Scientist: The target is a bacterial HEPN domain-containing protein: MTKEHAEHNESACDFLLESEKYNDWVVTTAFYSALHFVQHEIFPLTIGDDTWENFDDYFAYRLKNESRTINKHSVTDELVKVHFNVALTNYRFLSDSCWNARYKRYKVSIDLAKAARRRLAQLKEFLTN

The starting minibinder has 63 residues: SEAFERRMSTEVFEALIETMSEYETDDEIDAMLADDEDDDDEGDALFRRLWRRYRRRRLARRQ

Backbone model:
Amino acid sequence: MTKEHAEHNESACDFLLESEKYNDWVVTTAFYSALHFVQHEIFPLTIGDDTWENFDDYFAYRLKNESRTINKHSVTDELVKVHFNVALTNYRFLSDSCWNARYKRYKVSIDLAKAARRRLAQLKEFLTN
Amino acid sequence: SEAFERRMSTEVFEALIETMSEYETDDEIDAMLADDEDDDDEGDALFRRLWRRYRRRRLARRQ
């Protein structure tokens, strides 16, 4: 279940943060936790007469009906913008932070890792209200 | 202890690899892990070893 994956990644984030050794991986787990929480709240998705039970079904539909220039991350960002606009800034902070951490454009400070964890918590609040 | 911490870190990274593989291609993950000149972090080294093992197992299963 998507929610269980999100909670698992959230617990992983907390473990990594406590060790203070893995700041870039704190940011990465926080982002993937957020991704799963968002998908849990958006799906099943109904638009007009069509319903998709999960993200993979929706993405397969999008690939068939659009150019091959779309990717899963851009589609997820679009869904957050439409369905949970209040959480969009937090989602994009996590997405951008994860991208930068994985390509090591900056060293991830403990402060940035803590900010990512707080942004995850804020995003969860928006998703449940 | 170091043994406990390493076991927990291994479990965390293995779960993360499964999650990332749902959304990223193997080539994209390889690109994210491409060696930069300053890549000597203990966590990065562990993650790379676990990713390479995971990828090898996936390729073997495709045969």

Where do they meet?

Colleague: Binder helix 1 lies along target Phe15, Leu16, Trp25 and Tyr32, reaching Lys72 and His73. Helix 2 touches target Arg102 and Tyr103, and helix 3 sits beside Asp24 and Trp25. All structures and outcomes here are computed predictions, not measurements.

Scientist: Binder Phe47, in helix 3, rests against target Trp25. What does Phe47 to Tyr do?

Colleague: It is predicted to bind more weakly than the start. No reliable pose emerges, so contacts cannot explain the cost of the hydroxyl.

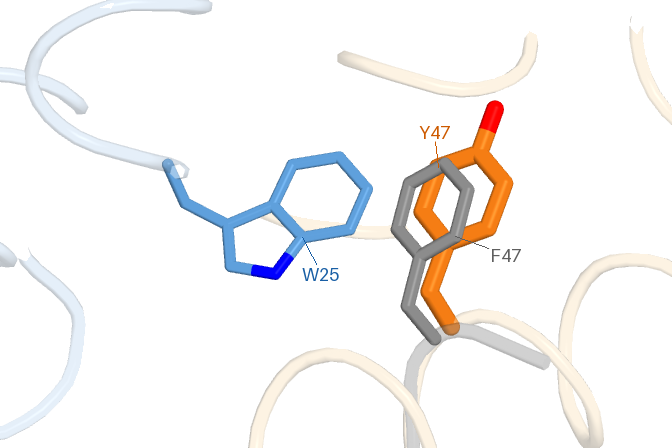
Binder Phe47 to Tyr beside target Trp25, with the old side chain gray, the new one orange and the target blue. These views use one predicted model apiece and draw its polar contacts as dashes; the description keeps to bonds found in a majority of the models.

Scientist: Binder Asp41, in a loop, lies near the like charge of target Asp24. What about Asp41 to His?

Colleague: It scores about level with the start. Histidine only grazes target Asp24 and Arg105, and removing this repulsion seems to matter little.

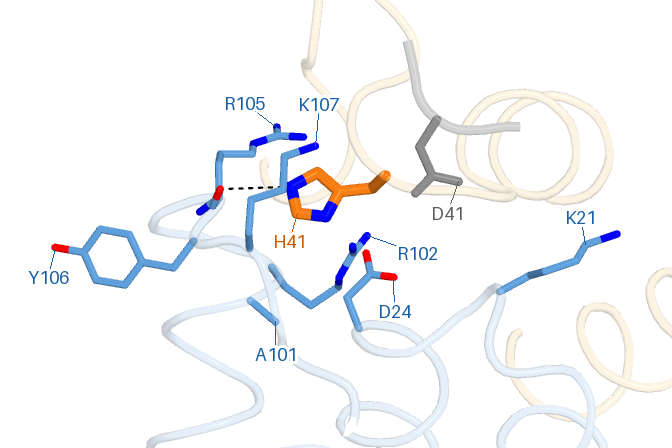
Binder Asp41 to His, near target Asp24, Arg105 and Lys107.

Scientist: And binder Phe47 to Glu, replacing the ring against target Trp25?

Colleague: That scores far below the start, with no dependable pose. A carboxylate probably makes a poor partner for tryptophan's largely nonpolar surface.

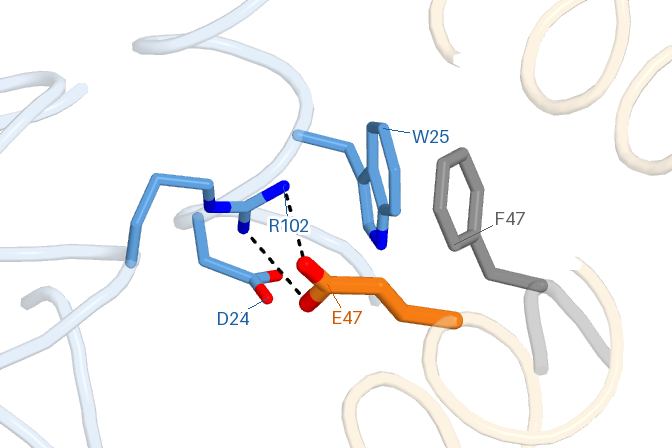
Binder Phe47 to Glu, with target Asp24, Trp25 and Arg102.

Scientist: Binder loop residue Asp39 brushes target Lys104. How does Asp39 to Glu fare?

Colleague: Predicted binding is essentially unchanged, so the start remains the running best. The longer acid finds no lasting partner on the target.

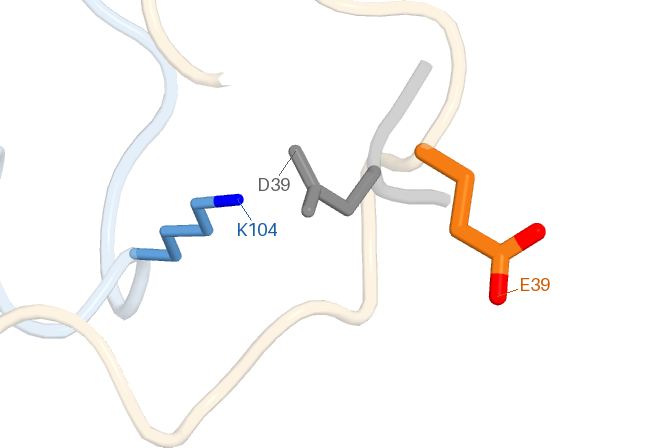
Binder Asp39 to Glu, with target Lys104.

Scientist: In helix 3, binder Asp44 sits near target Asp24, hydrogen-bonds to Trp25 and forms a salt bridge with Lys104. What happens with Asp44 to Arg?

Colleague: The swap is predicted to boost binding and is carried forward. Arginine loses both bonds and only skims target Trp25 and Arg102. Relief from repulsion by Asp24 may outweigh those losses.

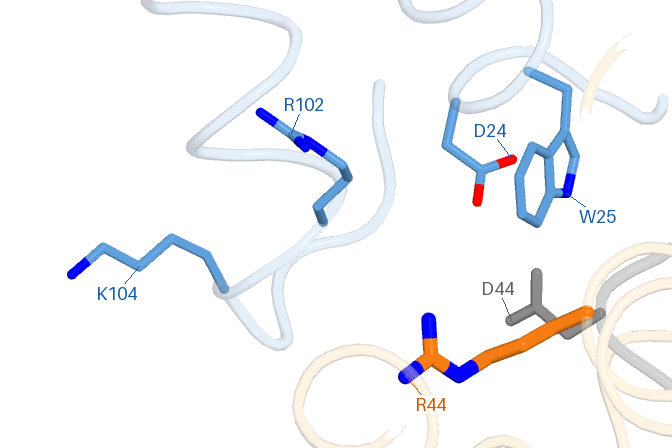
Binder Asp44 to Arg, among target Asp24, Trp25, Arg102 and Lys104.

Scientist: Binder Tyr23, in helix 1, touches target Tyr32, Leu35, Phe55 and Lys72, and hydrogen-bonds to Gln39. What about Tyr23 to Asp?

Colleague: It is a poorer predicted binder than the running best. Aspartate still meets target Tyr32 and Leu35 and hydrogen-bonds to His36, but this apparently cannot replace the ring's wider reach and the Gln39 bond.

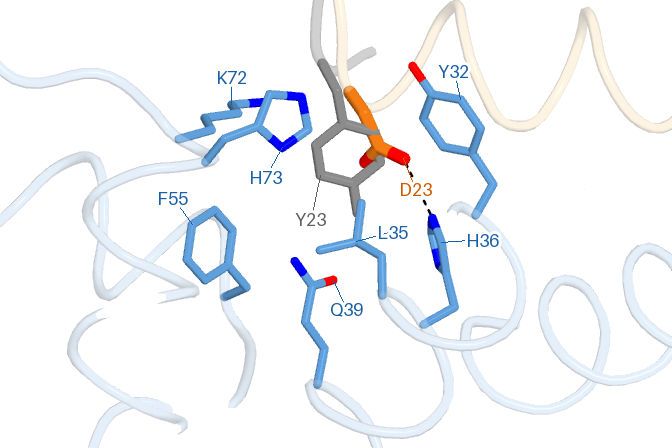
Binder Tyr23 to Asp, with target Tyr32, Leu35, His36 and Gln39.

Scientist: Binder Glu37, in a loop, lies against target Arg105 and forms a salt bridge with it. What does Glu37 to Trp give?

Colleague: A rough tie with the running best, so it is not kept. Tryptophan also lies against Arg105, perhaps making up for the lost charge pair.

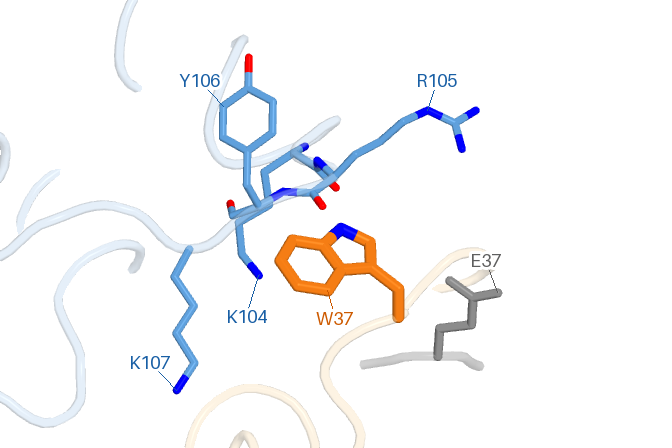
Binder Glu37 to Trp, beside target Arg105 and its neighbors.

Scientist: In helix 1, binder Leu16 nestles among target Trp25, Thr28, Thr29 and Tyr32. How about Leu16 to Phe?

Colleague: The variant is predicted to bind far more weakly and cannot be placed with confidence. The ring may be too bulky for that pocket.

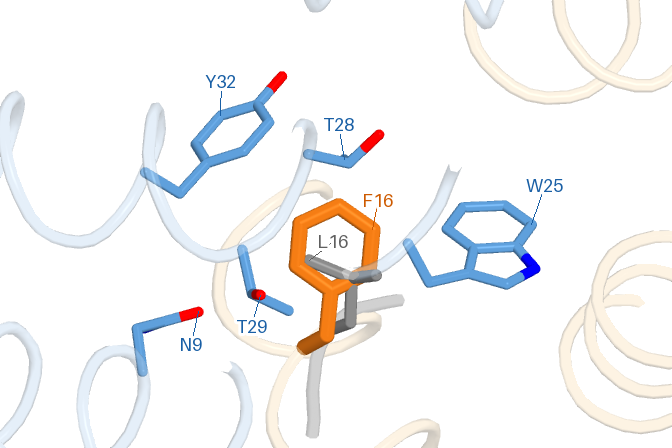
Binder Leu16 to Phe, among target Trp25, Thr28, Thr29 and Tyr32.

Scientist: And binder Leu16 to Thr, in that same pocket?

Colleague: It scores far below the running best, again without a reliable pose. Threonine is smaller, more polar and less suited to helices. Together, these swaps suggest a need for leucine's size and nonpolar shape.

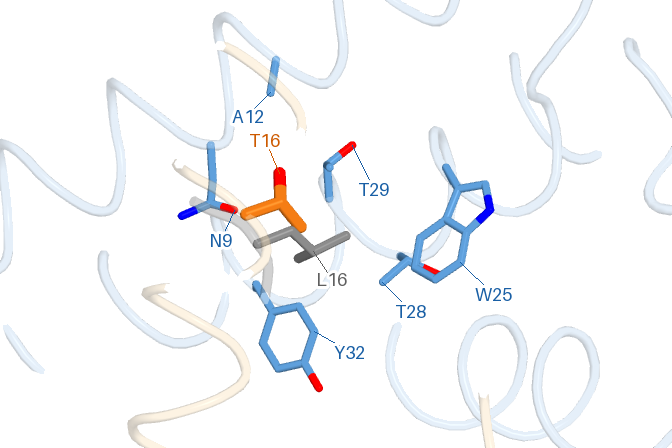
Binder Leu16 to Thr, with target Ala12, Trp25, Thr28, Thr29 and Tyr32.

Scientist: One helical turn away, binder Val12 touches target Ala12 and Leu16. What does Val12 to Ile do?

Colleague: It is predicted to bind more tightly and becomes the running best. Isoleucine keeps both contacts and reaches target Phe15, so its extra carbon probably fills out this hydrophobic patch.

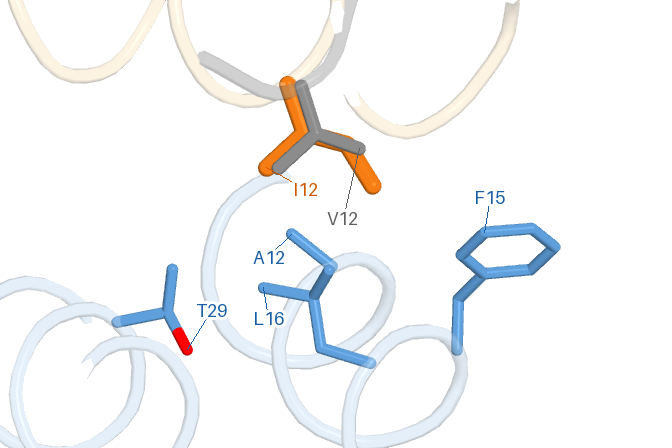
Binder Val12 to Ile, with target Ala12, Phe15 and Leu16.

Scientist: Binder Tyr23 now touches target Tyr32, Leu35, Lys72 and His73, still bonding to Gln39. What about Tyr23 to Ile?

Colleague: That is predicted to diminish binding sharply. Isoleucine retains only target Leu35 and His73, presumably because it lacks the ring's reach and a hydroxyl for Gln39.

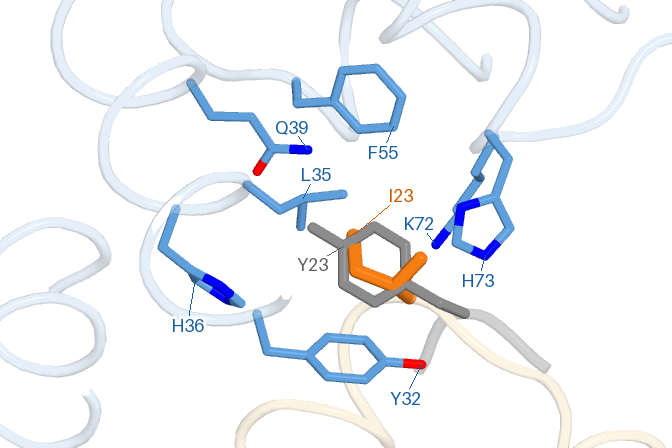
Binder Tyr23 to Ile, with target Tyr32, Leu35, Gln39, Lys72 and His73.

Scientist: Binder Ser9, in helix 1, makes only glancing contact with target Phe15, Leu16 and Tyr22. How does Ser9 to Val fare?

Colleague: It scores above the running best and replaces it. Valine settles against target Tyr22, although binder Phe13 loses its contact there. A nonpolar side chain likely suits that aromatic surface better than serine does.

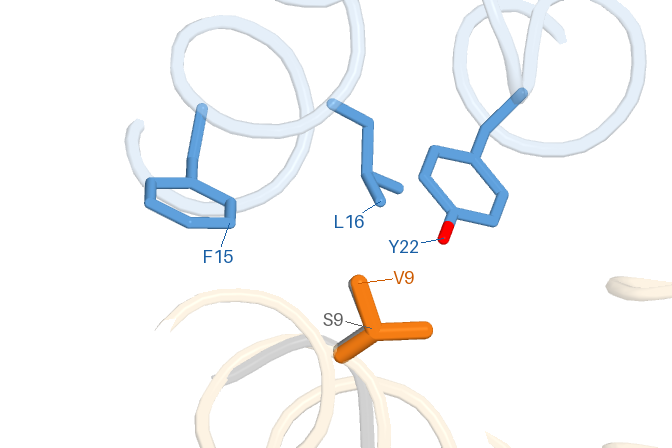
Binder Ser9 to Val, near target Phe15, Leu16 and Tyr22.

Scientist: What about binder Tyr23 to Arg, replacing the ring that spans target Tyr32, Leu35, Lys72 and His73?

Colleague: It is a poorer predicted binder. Arginine keeps the target Leu35 contact and Gln39 hydrogen bond, and adds a salt bridge to Asp56. The other ring contacts disappear, suggesting that polar bonds cannot substitute for them.

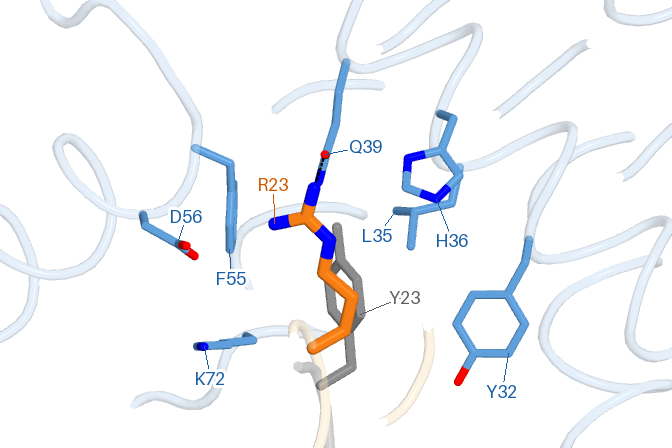
Binder Tyr23 to Arg, with target Leu35, Gln39 and Asp56.

Scientist: And binder Tyr23 to Thr, from the same set of contacts?

Colleague: It scores below the running best. Threonine touches only target Leu35 and is probably too short for the site. The contacts do not explain why isoleucine's drop is larger.

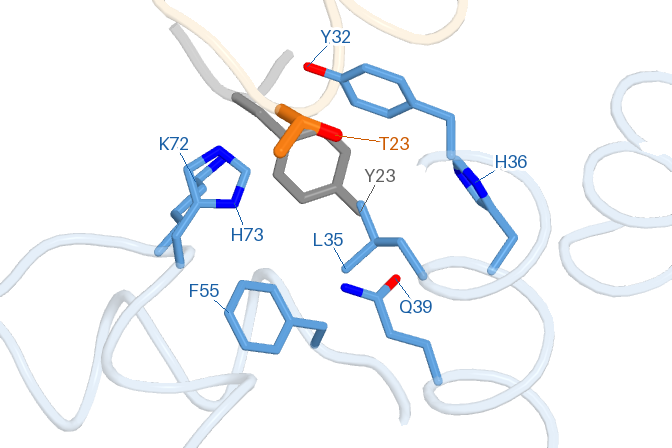
Binder Tyr23 to Thr, with target Tyr32, Leu35, Gln39 and His73.

Scientist: Binder Asp41, still near target Asp24, now has a salt bridge to Lys107. What does Asp41 to Asn do?

Colleague: Predicted binding hardly moves, so aspartate stays. Asparagine merely brushes target Asp24. Losing an attraction and a repulsion together may cancel out.

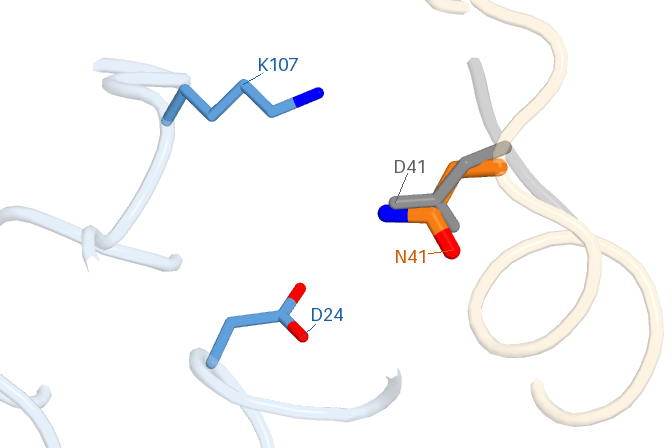
Binder Asp41 to Asn, with target Asp24 and Lys107.

Scientist: How about binder Phe47 to Met, at the contact with target Trp25?

Colleague: It scores about the same, and phenylalanine stays. Methionine also rests on Trp25, suggesting that a flexible nonpolar chain can stand in for the ring.

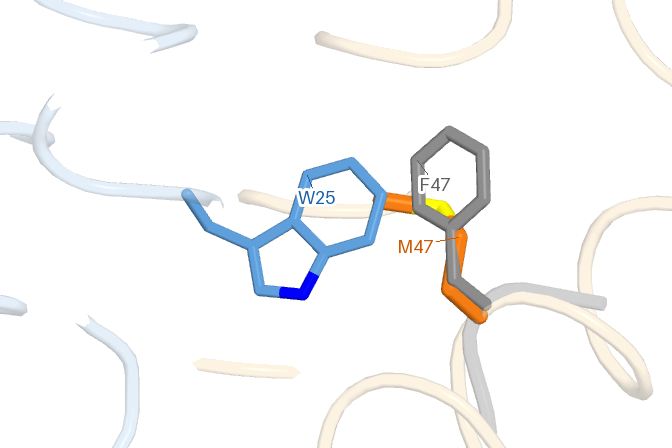
Binder Phe47 to Met, beside target Trp25.

Scientist: Binder Met8, in helix 1, leans on target Phe15. What happens with Met8 to Arg?

Colleague: The prediction is level with the running best, which stands. Arginine still lies against Phe15, perhaps using its hydrocarbon stem much as methionine does.

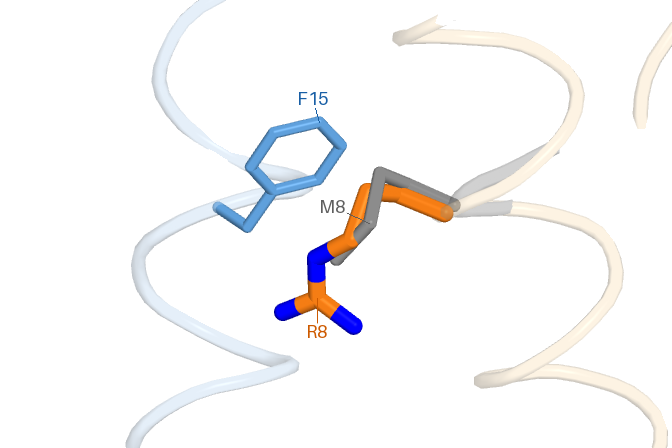
Binder Met8 to Arg, beside target Phe15.

Scientist: Which design comes out best overall?

Colleague: The one combining Asp44 to Arg, Val12 to Ile and Ser9 to Val, a far better predicted binder than the start, with a confidently modelled interface: SEAFERRMVTEIFEALIETMSEYETDDEIDAMLADDEDDDDEGRALFRRLWRRYRRRRLARRQ

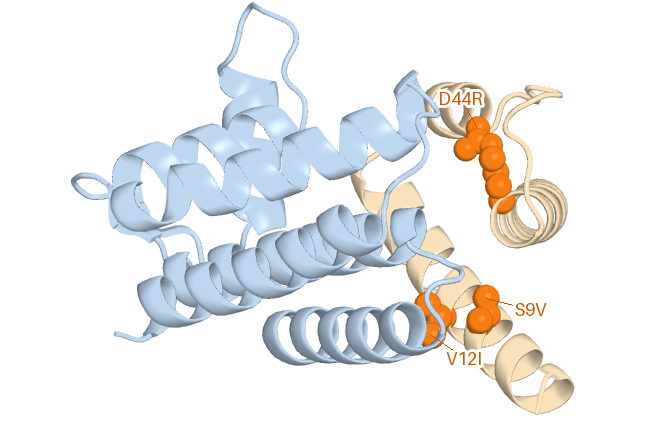
The whole final complex, with the target pale blue, the binder pale orange and side chains that differ from the start as orange spheres.

Scientist: So what does this target want from a binder?

Colleague: The predictions favor a closely fitted hydrophobic face on helix 1. That means leucine at binder position 16 for the pocket by target Trp25 and Tyr32, isoleucine at 12 reaching Phe15, and valine at 9 against Tyr22. At binder position 23 they favor tyrosine, which combines broad ring contact with a hydrogen bond to target Gln39.

On helix 3, they favor phenylalanine or methionine at 47 against target Trp25, and arginine over aspartate at 44, near target Asp24. The swaps tried at binder positions 8, 37, 39 and 41 make little predicted difference. The choices to avoid are a bulky ring or small polar residue at 16, a hydroxyl or acid at 47, and giving up the tyrosine at 23.